Design review of a nanobody against UPF0102 protein GX755_04720

The target was UPF0102 protein GX755_04720 from Bacillota, possibly a single domain of it.

Target sequence: MKDKMKDKRKQTGQLGEEIALAYLLDQGYRLLTRNYQCSLGEVDLIVAKQDTLVFVEVRTRHGVRYGSPEESVSRTKRDRVRRVAQYYLKSYSNKDVPIRFDVVGIALGSQNEVVKLNHIQGAF

Starting nanobody sequence: EVQLVESGGGLVQAGGFLRLSCELRGSISSSAPIAWFRQAPGKEREFVAGMLVLPYYAEFVKGRFTISRDNAKSTVYLQMSSLKPEDTAIYFCARISFDRFSWRPDGAEYWGRGTQVTVSS

Here is the predicted structure of the unmutated complex.
């Protein structure tokens, strides 16, 4: 039951991550890794722009735009992403690279159209 | 300014193939989300295929068409095979808005002029 690989919420999240990644590429970011996982947790996207390494949490929701998706990233989740980033940096070639944590919030309508996309740079 | 330039249309026999090109010109990212739409005489424009990071296809395509992208050439391709007379239409490429992303025509913010594809029986 809990190991269901394909459900509607997973497919919705995958669409949101696709849109977020395409948006970031359009904004001049370069993709380093997507869906990075380690023993400490996971991060949706790791991208770079110029000399800055950016860890991105993608938040996707159906329905009304009330309550921005980026506002729902808990302190626990933010701390987890920070720990994952430190783990990632152990193998990164430039240990002194500036890092940043972003949120991309995406609200989808009933036909999976985007009704709002918000990119919060330095969200945490 | 943004410009989308389609090419590669023409007249082809049923069962044949064509490759359409959509060149992205001006202030448009080579990674921009691009979709192909088609409009047959007397019909509404309908989605054919889209290129986000991964490809997406309309149900009627059924594996006959392949969308791909060459970022170095800022070009998106639609490889069409097993063509049928009902595929006859003007094919348009369009840049899809991120703010109102959808695979419907109202999601497009820029349109090309279109290229005619005619499939004879």
């Amino acid at each position: 039951m809990k190991d269901k690989m394909k459900d509607k919420r997973k497919q919705t999240g995958q669409l949101g991550e696709e849109i977020a990644l395409a948006y970031l590429l359009d904004q001049g970011y370069r993709l380093l890794t997507r869906n990075y996982q380690c023993s400490l947790g996971e991060v949706d996207l790791i991208v770079a722009k110029q000399d800055t390494l950016v860890f991105v949490e993608v938040r996707t929701r159906h329905g009304v735009r009330y309550g921005s998706p980026e506002e729902s990233v808990s302190r626990t989740k933010r701390d987890r992403v920070r720990r994952v980033a430190q783990y990632y940096l152990k193998s990164y070639s430039n240990k002194d690279v500036p890092i940043r944590f972003d949120v991309v919030g995406i609200a989808l309508g009933s036909q999976n159209e985007v009704v709002k996309l918000n990119h919060i740079q330095g969200a945490f | 300014e943004v410009q989308l330039v389609e090419s590669g249309g023409g007249l082809v026999q049923a069962g044949g193939f064509l490759r359409l090109s959509c060149e992205l010109r001006g202030s448009i990212s080579s990674s921009a989300p691009i979709a192909w739409f088609r409009q047959a005489p007397g019909k509404e424009r309908e989605f054919v295929a889209g290129m986000l990071v991964l490809p997406y296809y309309a149900e009627f395509v059924k594996g006959r068409f392949t969308i791909s992208r060459d970022n170095a050439k800022s070009t998106v391709y639609l490889q069409m095979s097993s063509l049928k007379p009902e595929d006859t239409a003007i094919y348009f490429c369009a840049r899809i808005s991120f703010d109102r992303f959808s695979w419907r025509p109202d999601g497009a913010e820029y349109w090309g002029r279109g290229t005619q594809v005619t499939v004879s029986s």

All structures and binding changes described here were computed predictions, and none was checked by experiment.

The first candidate put isoleucine in place of Val53 in the binder's CDR2 (numbering is sequential along each chain), and it ranked better. Valine had rested against the target's Leu21 and Ala22. Isoleucine kept those contacts and also reached Glu18, with packing and a backbone hydrogen bond. Its extra carbon probably fitted this stretch of helix more fully, and the swap was kept.

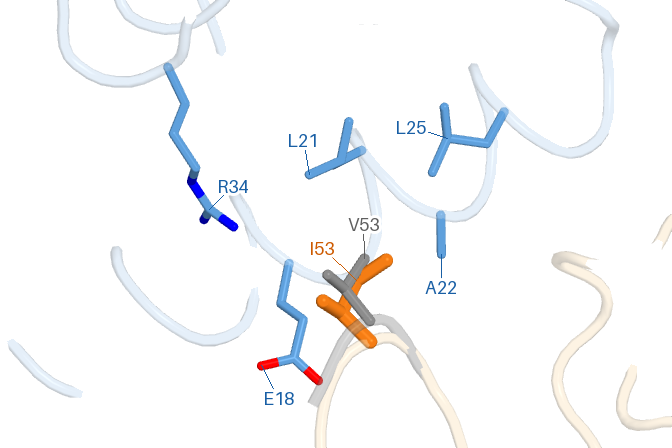
Isoleucine in place of Val53 near target Glu18, Leu21 and Ala22, with the old side chain gray, the new one orange and target residues blue. Each close-up shows one of several predicted models, with close polar atoms joined by dashes; only those that persist from model to model count as bonds in the text.

Tyrosine in place of Ser31 in CDR1, together with serine in place of Leu54, was predicted to be beneficial. Ser31 had only grazed the target's Leu25 and Asp26, whereas tyrosine lay against Leu25. Ser54 kept the backbone hydrogen bond to target Glu18 and exchanged leucine's packing for further hydrogen bonding. Either covering a nonpolar residue or giving the acid a polar partner could explain the gain. Both swaps were carried forward.

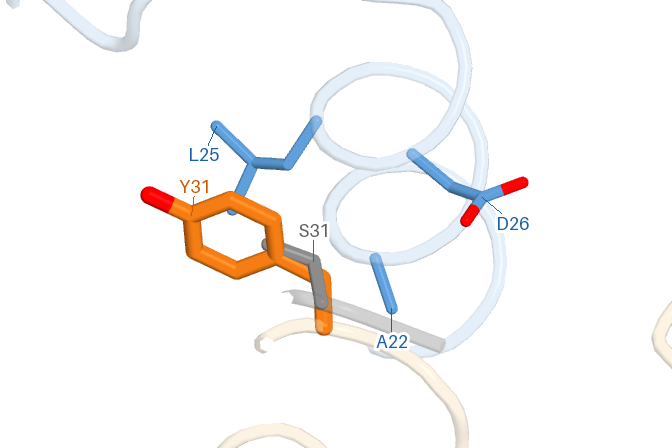
Tyrosine in place of Ser31, beside target Ala22, Leu25 and Asp26.

Threonine in place of Ser29 left the ranking about the same. Both residues hydrogen-bonded to the target's Asp26, and threonine's added packing there brought no evident advantage. Serine stayed.

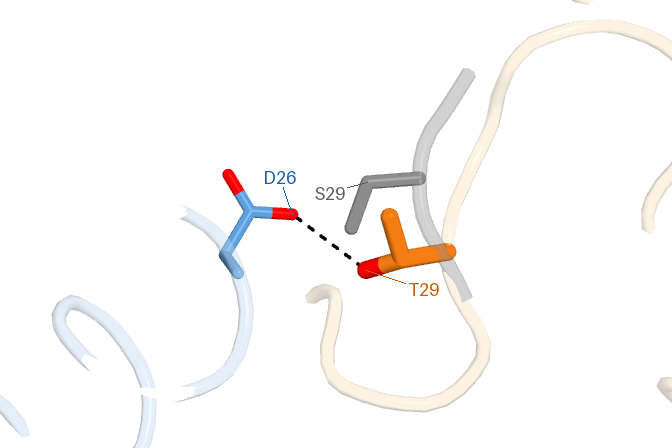
Threonine in place of Ser29, beside target Asp26.

With glutamate in place of Leu52, the design ranked far worse. Leucine had nestled against the target's Glu18, Ile19 and Ala22. The candidate could not be placed reliably on the target, so its contacts were unknown, but a negative charge probably suited neither the nonpolar patch nor the neighboring acid. Leucine was retained.

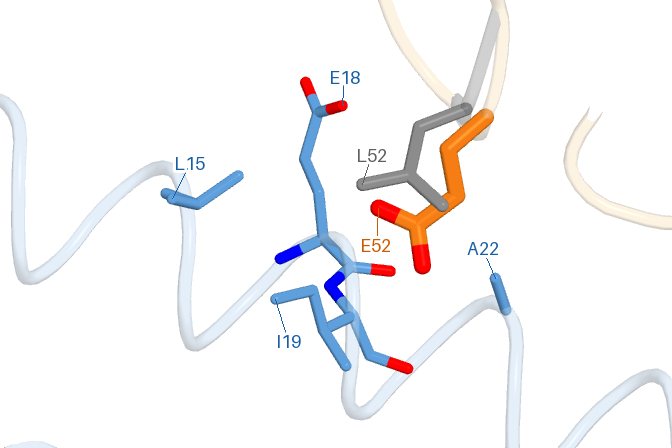
Glutamate in place of Leu52, overlaid on the earlier design's pose near target Glu18, Ile19 and Ala22.

Arginine in place of Ile53, combined with tryptophan in place of Asp99 in CDR3, was expected to hurt badly. Arginine still touched the target's Leu21 but lost Glu18 and Ala22, and it brought a positive charge close to target Arg34. Binder position 99 only brushed the region around target Val114 and Val115, before and after. Lost packing and repulsion were plausible causes, though the swaps were not tested separately. Neither was kept.

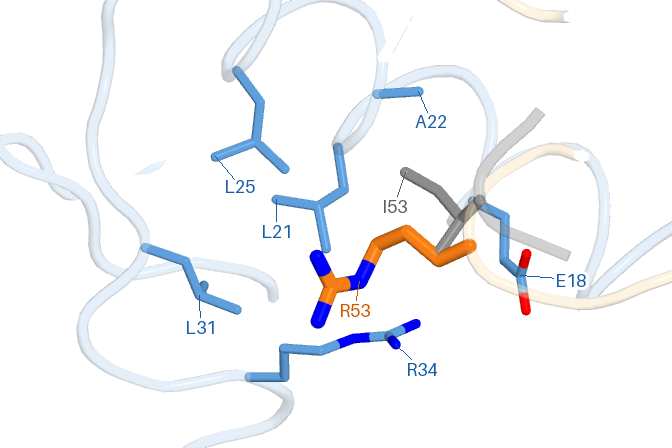
Arginine in place of Ile53, near target Glu18, Leu21, Ala22 and Arg34.

Arginine in place of Ser29 was predicted to be neutral. Where serine had hydrogen-bonded to the target's Asp26, arginine leaned on that residue and bonded to its backbone. No salt bridge appeared despite the opposite charges, and the best design so far was unchanged.

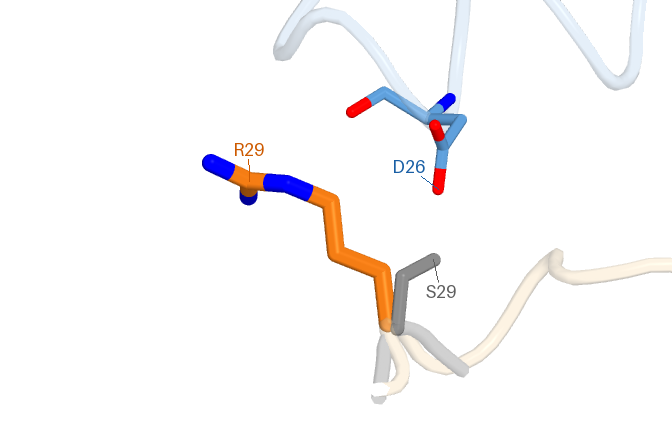
Arginine in place of Ser29, beside target Asp26.

A candidate with phenylalanine in place of Ser29 and tyrosine in place of Arg104 ranked far worse. Phenylalanine, lacking a hydroxyl, lost the hydrogen bond to target Asp26 and found no lasting contact. Tyrosine merely skimmed target Gln111, to which arginine had hydrogen-bonded. Either loss, or the difficulty of accommodating the rings, might have been responsible, and both swaps were dropped.

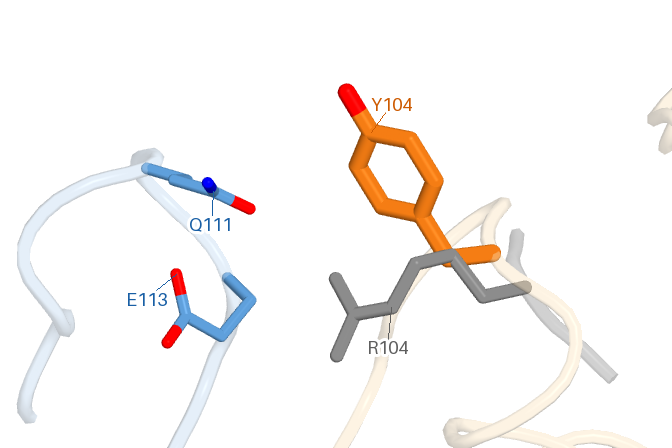
Tyrosine in place of Arg104, near target Gln111 and Glu113.

Proline in place of Phe101 was predicted to be strongly deleterious. Phenylalanine had packed against the target's Ile19 and Val114, with a main-chain hydrogen bond to the Val114 backbone. Proline, which is smaller and has no amide hydrogen, kept only the Val114 packing. The binder's Ser29 and Leu52 also lost contacts, suggesting that the disturbance spread beyond CDR3. The swap was discarded.

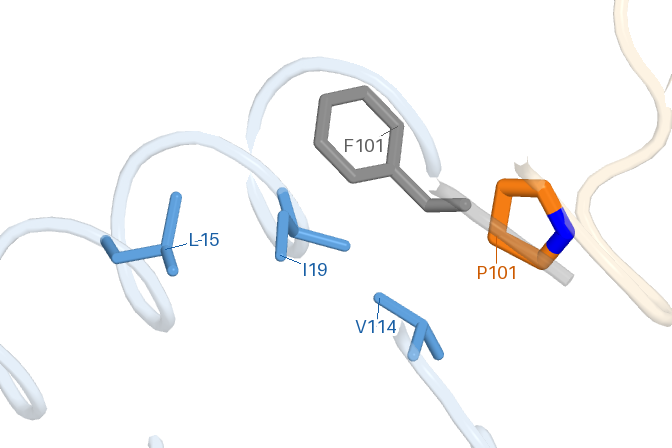
Proline in place of Phe101, near target Leu15, Ile19 and Val114.

Asparagine in place of Arg104 made little difference to the ranking and was not adopted. The shorter side chain hardly reached target Gln111, so arginine's hydrogen bond appeared dispensable. Its loss alone was therefore unlikely to explain the earlier result with Phe29 and Tyr104.

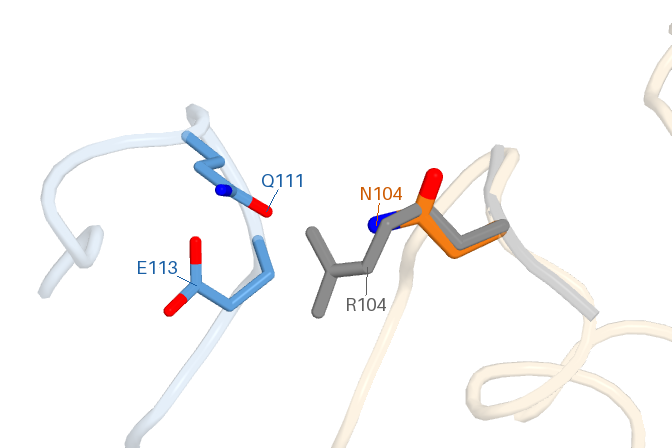
Asparagine in place of Arg104, near target Gln111 and Glu113.

Phenylalanine in place of Ile53, paired with tyrosine in place of Phe98, ranked worse. Position 53 gave up the target's Glu18 and Leu21, keeping only Ala22. Phe98 had lain across target Ala22, Tyr23 and Asp26, but tyrosine made just a glancing contact with Ala22. The binder's Ser29 and Leu52 lost contacts too. The bulkier ring at 53 or the added hydroxyl at 98 may have spoiled a close fit against the helix, and neither was kept.

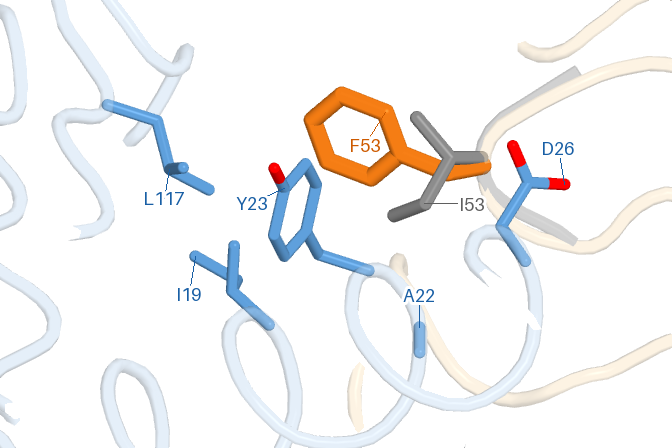
Phenylalanine in place of Ile53, with the old binder overlaid on the new pose near target Ile19, Ala22 and Tyr23.

Lysine in place of Ser54 was expected neither to help nor to hurt. It packed against target Glu18 instead of making serine's additional hydrogen bond, and formed no salt bridge. The backbone bond to Glu18 had persisted with leucine, serine and lysine, which might explain the tolerance. Serine remained.

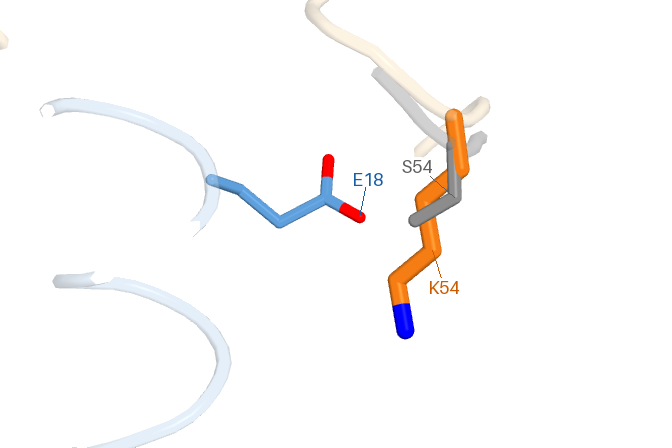
Lysine in place of Ser54, beside target Glu18.

With asparagine in place of Phe101, the candidate ranked worse. The contacts with target Ile19 and Val114 disappeared, and nothing stable replaced them. The binder's Ser29, Leu52 and Ile53 also lost contacts. A small polar side chain apparently could not stand in for the ring on this nonpolar surface, so phenylalanine stayed.

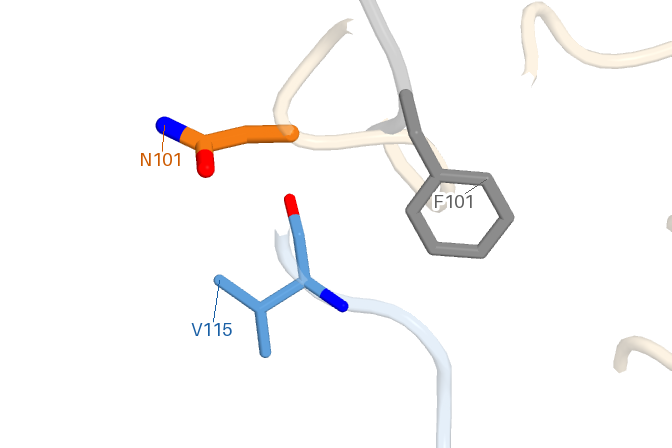
Asparagine in place of Phe101, with the old binder overlaid on the new pose near target Val115.

Asparagine in place of Tyr31 and valine in place of Ile53 were together predicted to be neutral. Asparagine still met the target's Leu25, and here valine reproduced isoleucine's contacts, although binder Tyr56 stopped packing against target Glu18. Isoleucine's earlier advantage may thus have depended on its surroundings. The best design so far stood.

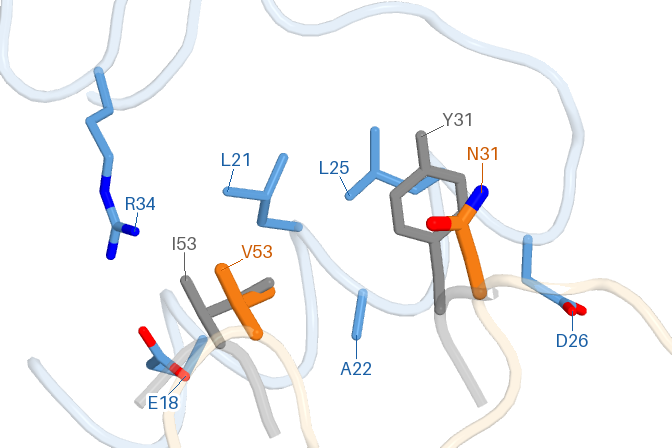
Valine in place of Ile53 and asparagine in place of Tyr31, near target Glu18, Leu21, Ala22 and Leu25.

Valine in place of Ile53, this time with histidine in place of Tyr56, ranked better, and both swaps were kept. The binder shifted on the target. Position 53 left target Leu21 and Ala22 to sit against Leu15, Glu18 and Ile19. Tyr56 had touched target Leu15 and hydrogen-bonded to Glu18, whereas histidine bonded to Gln111 and rested against it and Glu113. The binder's Ser54 and Tyr57 gained hydrogen bonds to the same target loop, while Leu52 and Ser54 gave up contacts with the helix. Engaging the loop probably outweighed those losses. Histidine was the new ingredient, but it was never tried alone.

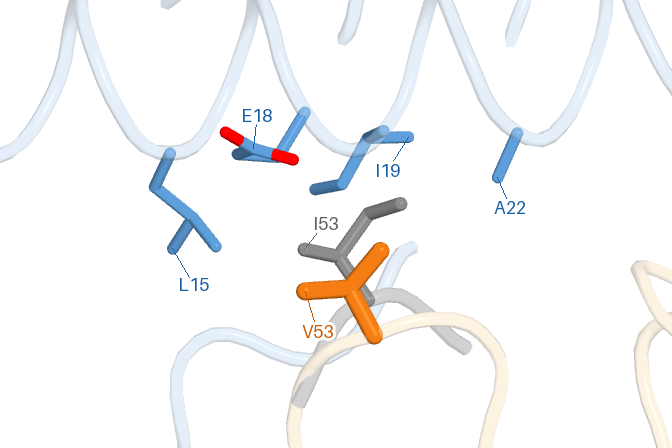
Valine in place of Ile53, with the old binder overlaid on the new pose near target Leu15, Glu18 and Ile19.

Tyrosine in place of Phe101 was expected to hurt greatly. Both rings lay against target Val114, so the local contacts did not explain the result. Elsewhere, binder Ser29 lost its bond to target Asp26, and binder Trp103 lost its hold on Glu113 and the Val114 backbone. Accommodating the hydroxyl may have unsettled the wider interface, and the swap was dropped.

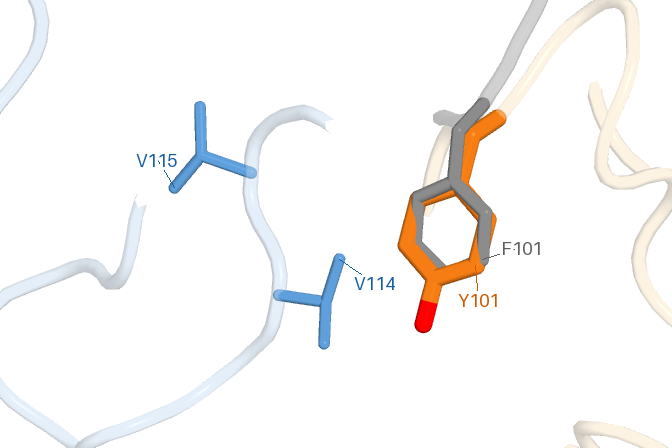
Tyrosine in place of Phe101, near target Val114 and Val115.

The best design overall carried tyrosine in place of Ser31, serine in place of Leu54 and histidine in place of Tyr56, with position 53 back at valine. It ranked far better than the start, and its interface was predicted with confidence.

Final nanobody sequence: EVQLVESGGGLVQAGGFLRLSCELRGSISSYAPIAWFRQAPGKEREFVAGMLVSPHYAEFVKGRFTISRDNAKSTVYLQMSSLKPEDTAIYFCARISFDRFSWRPDGAEYWGRGTQVTVSS

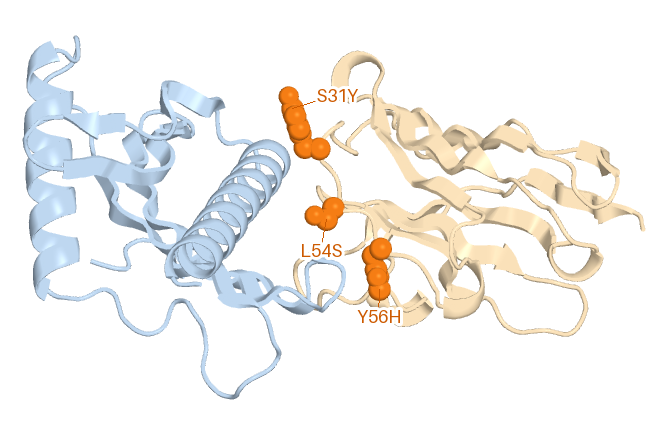
The final complex, with the target pale blue, the binder pale orange and side chains that differ from the start as orange spheres.

The predictions favored a binder with nonpolar side chains at the center of the interface: Leu52 against target Ala22, valine or isoleucine at 53 against the helix, Phe98 against target Tyr23, Asp26 and Leu117, and Phe101 against target Val114. Around them, the preferred design met target Asp26 with a hydrogen bond from Ser29 and a salt bridge from Arg95, and covered target Leu25 with Tyr31. It reached the target loop from Gln111 to Val114 through polar Ser54 and His56, the Tyr57 backbone and Trp103. Binder residues 57, 95 and 103 were never varied, so their importance was untested.

The predictions argued most clearly against an acid at binder position 52 and against replacing Phe101, even with tyrosine. Arginine or phenylalanine at 53, phenylalanine at 29, tryptophan at 99 and tyrosine at 98 or 104 also called for caution, though each was tried only in a pair. Before the pose shifted, threonine or arginine at 29, lysine at 54 and asparagine at 104 were tolerated but offered no predicted gain.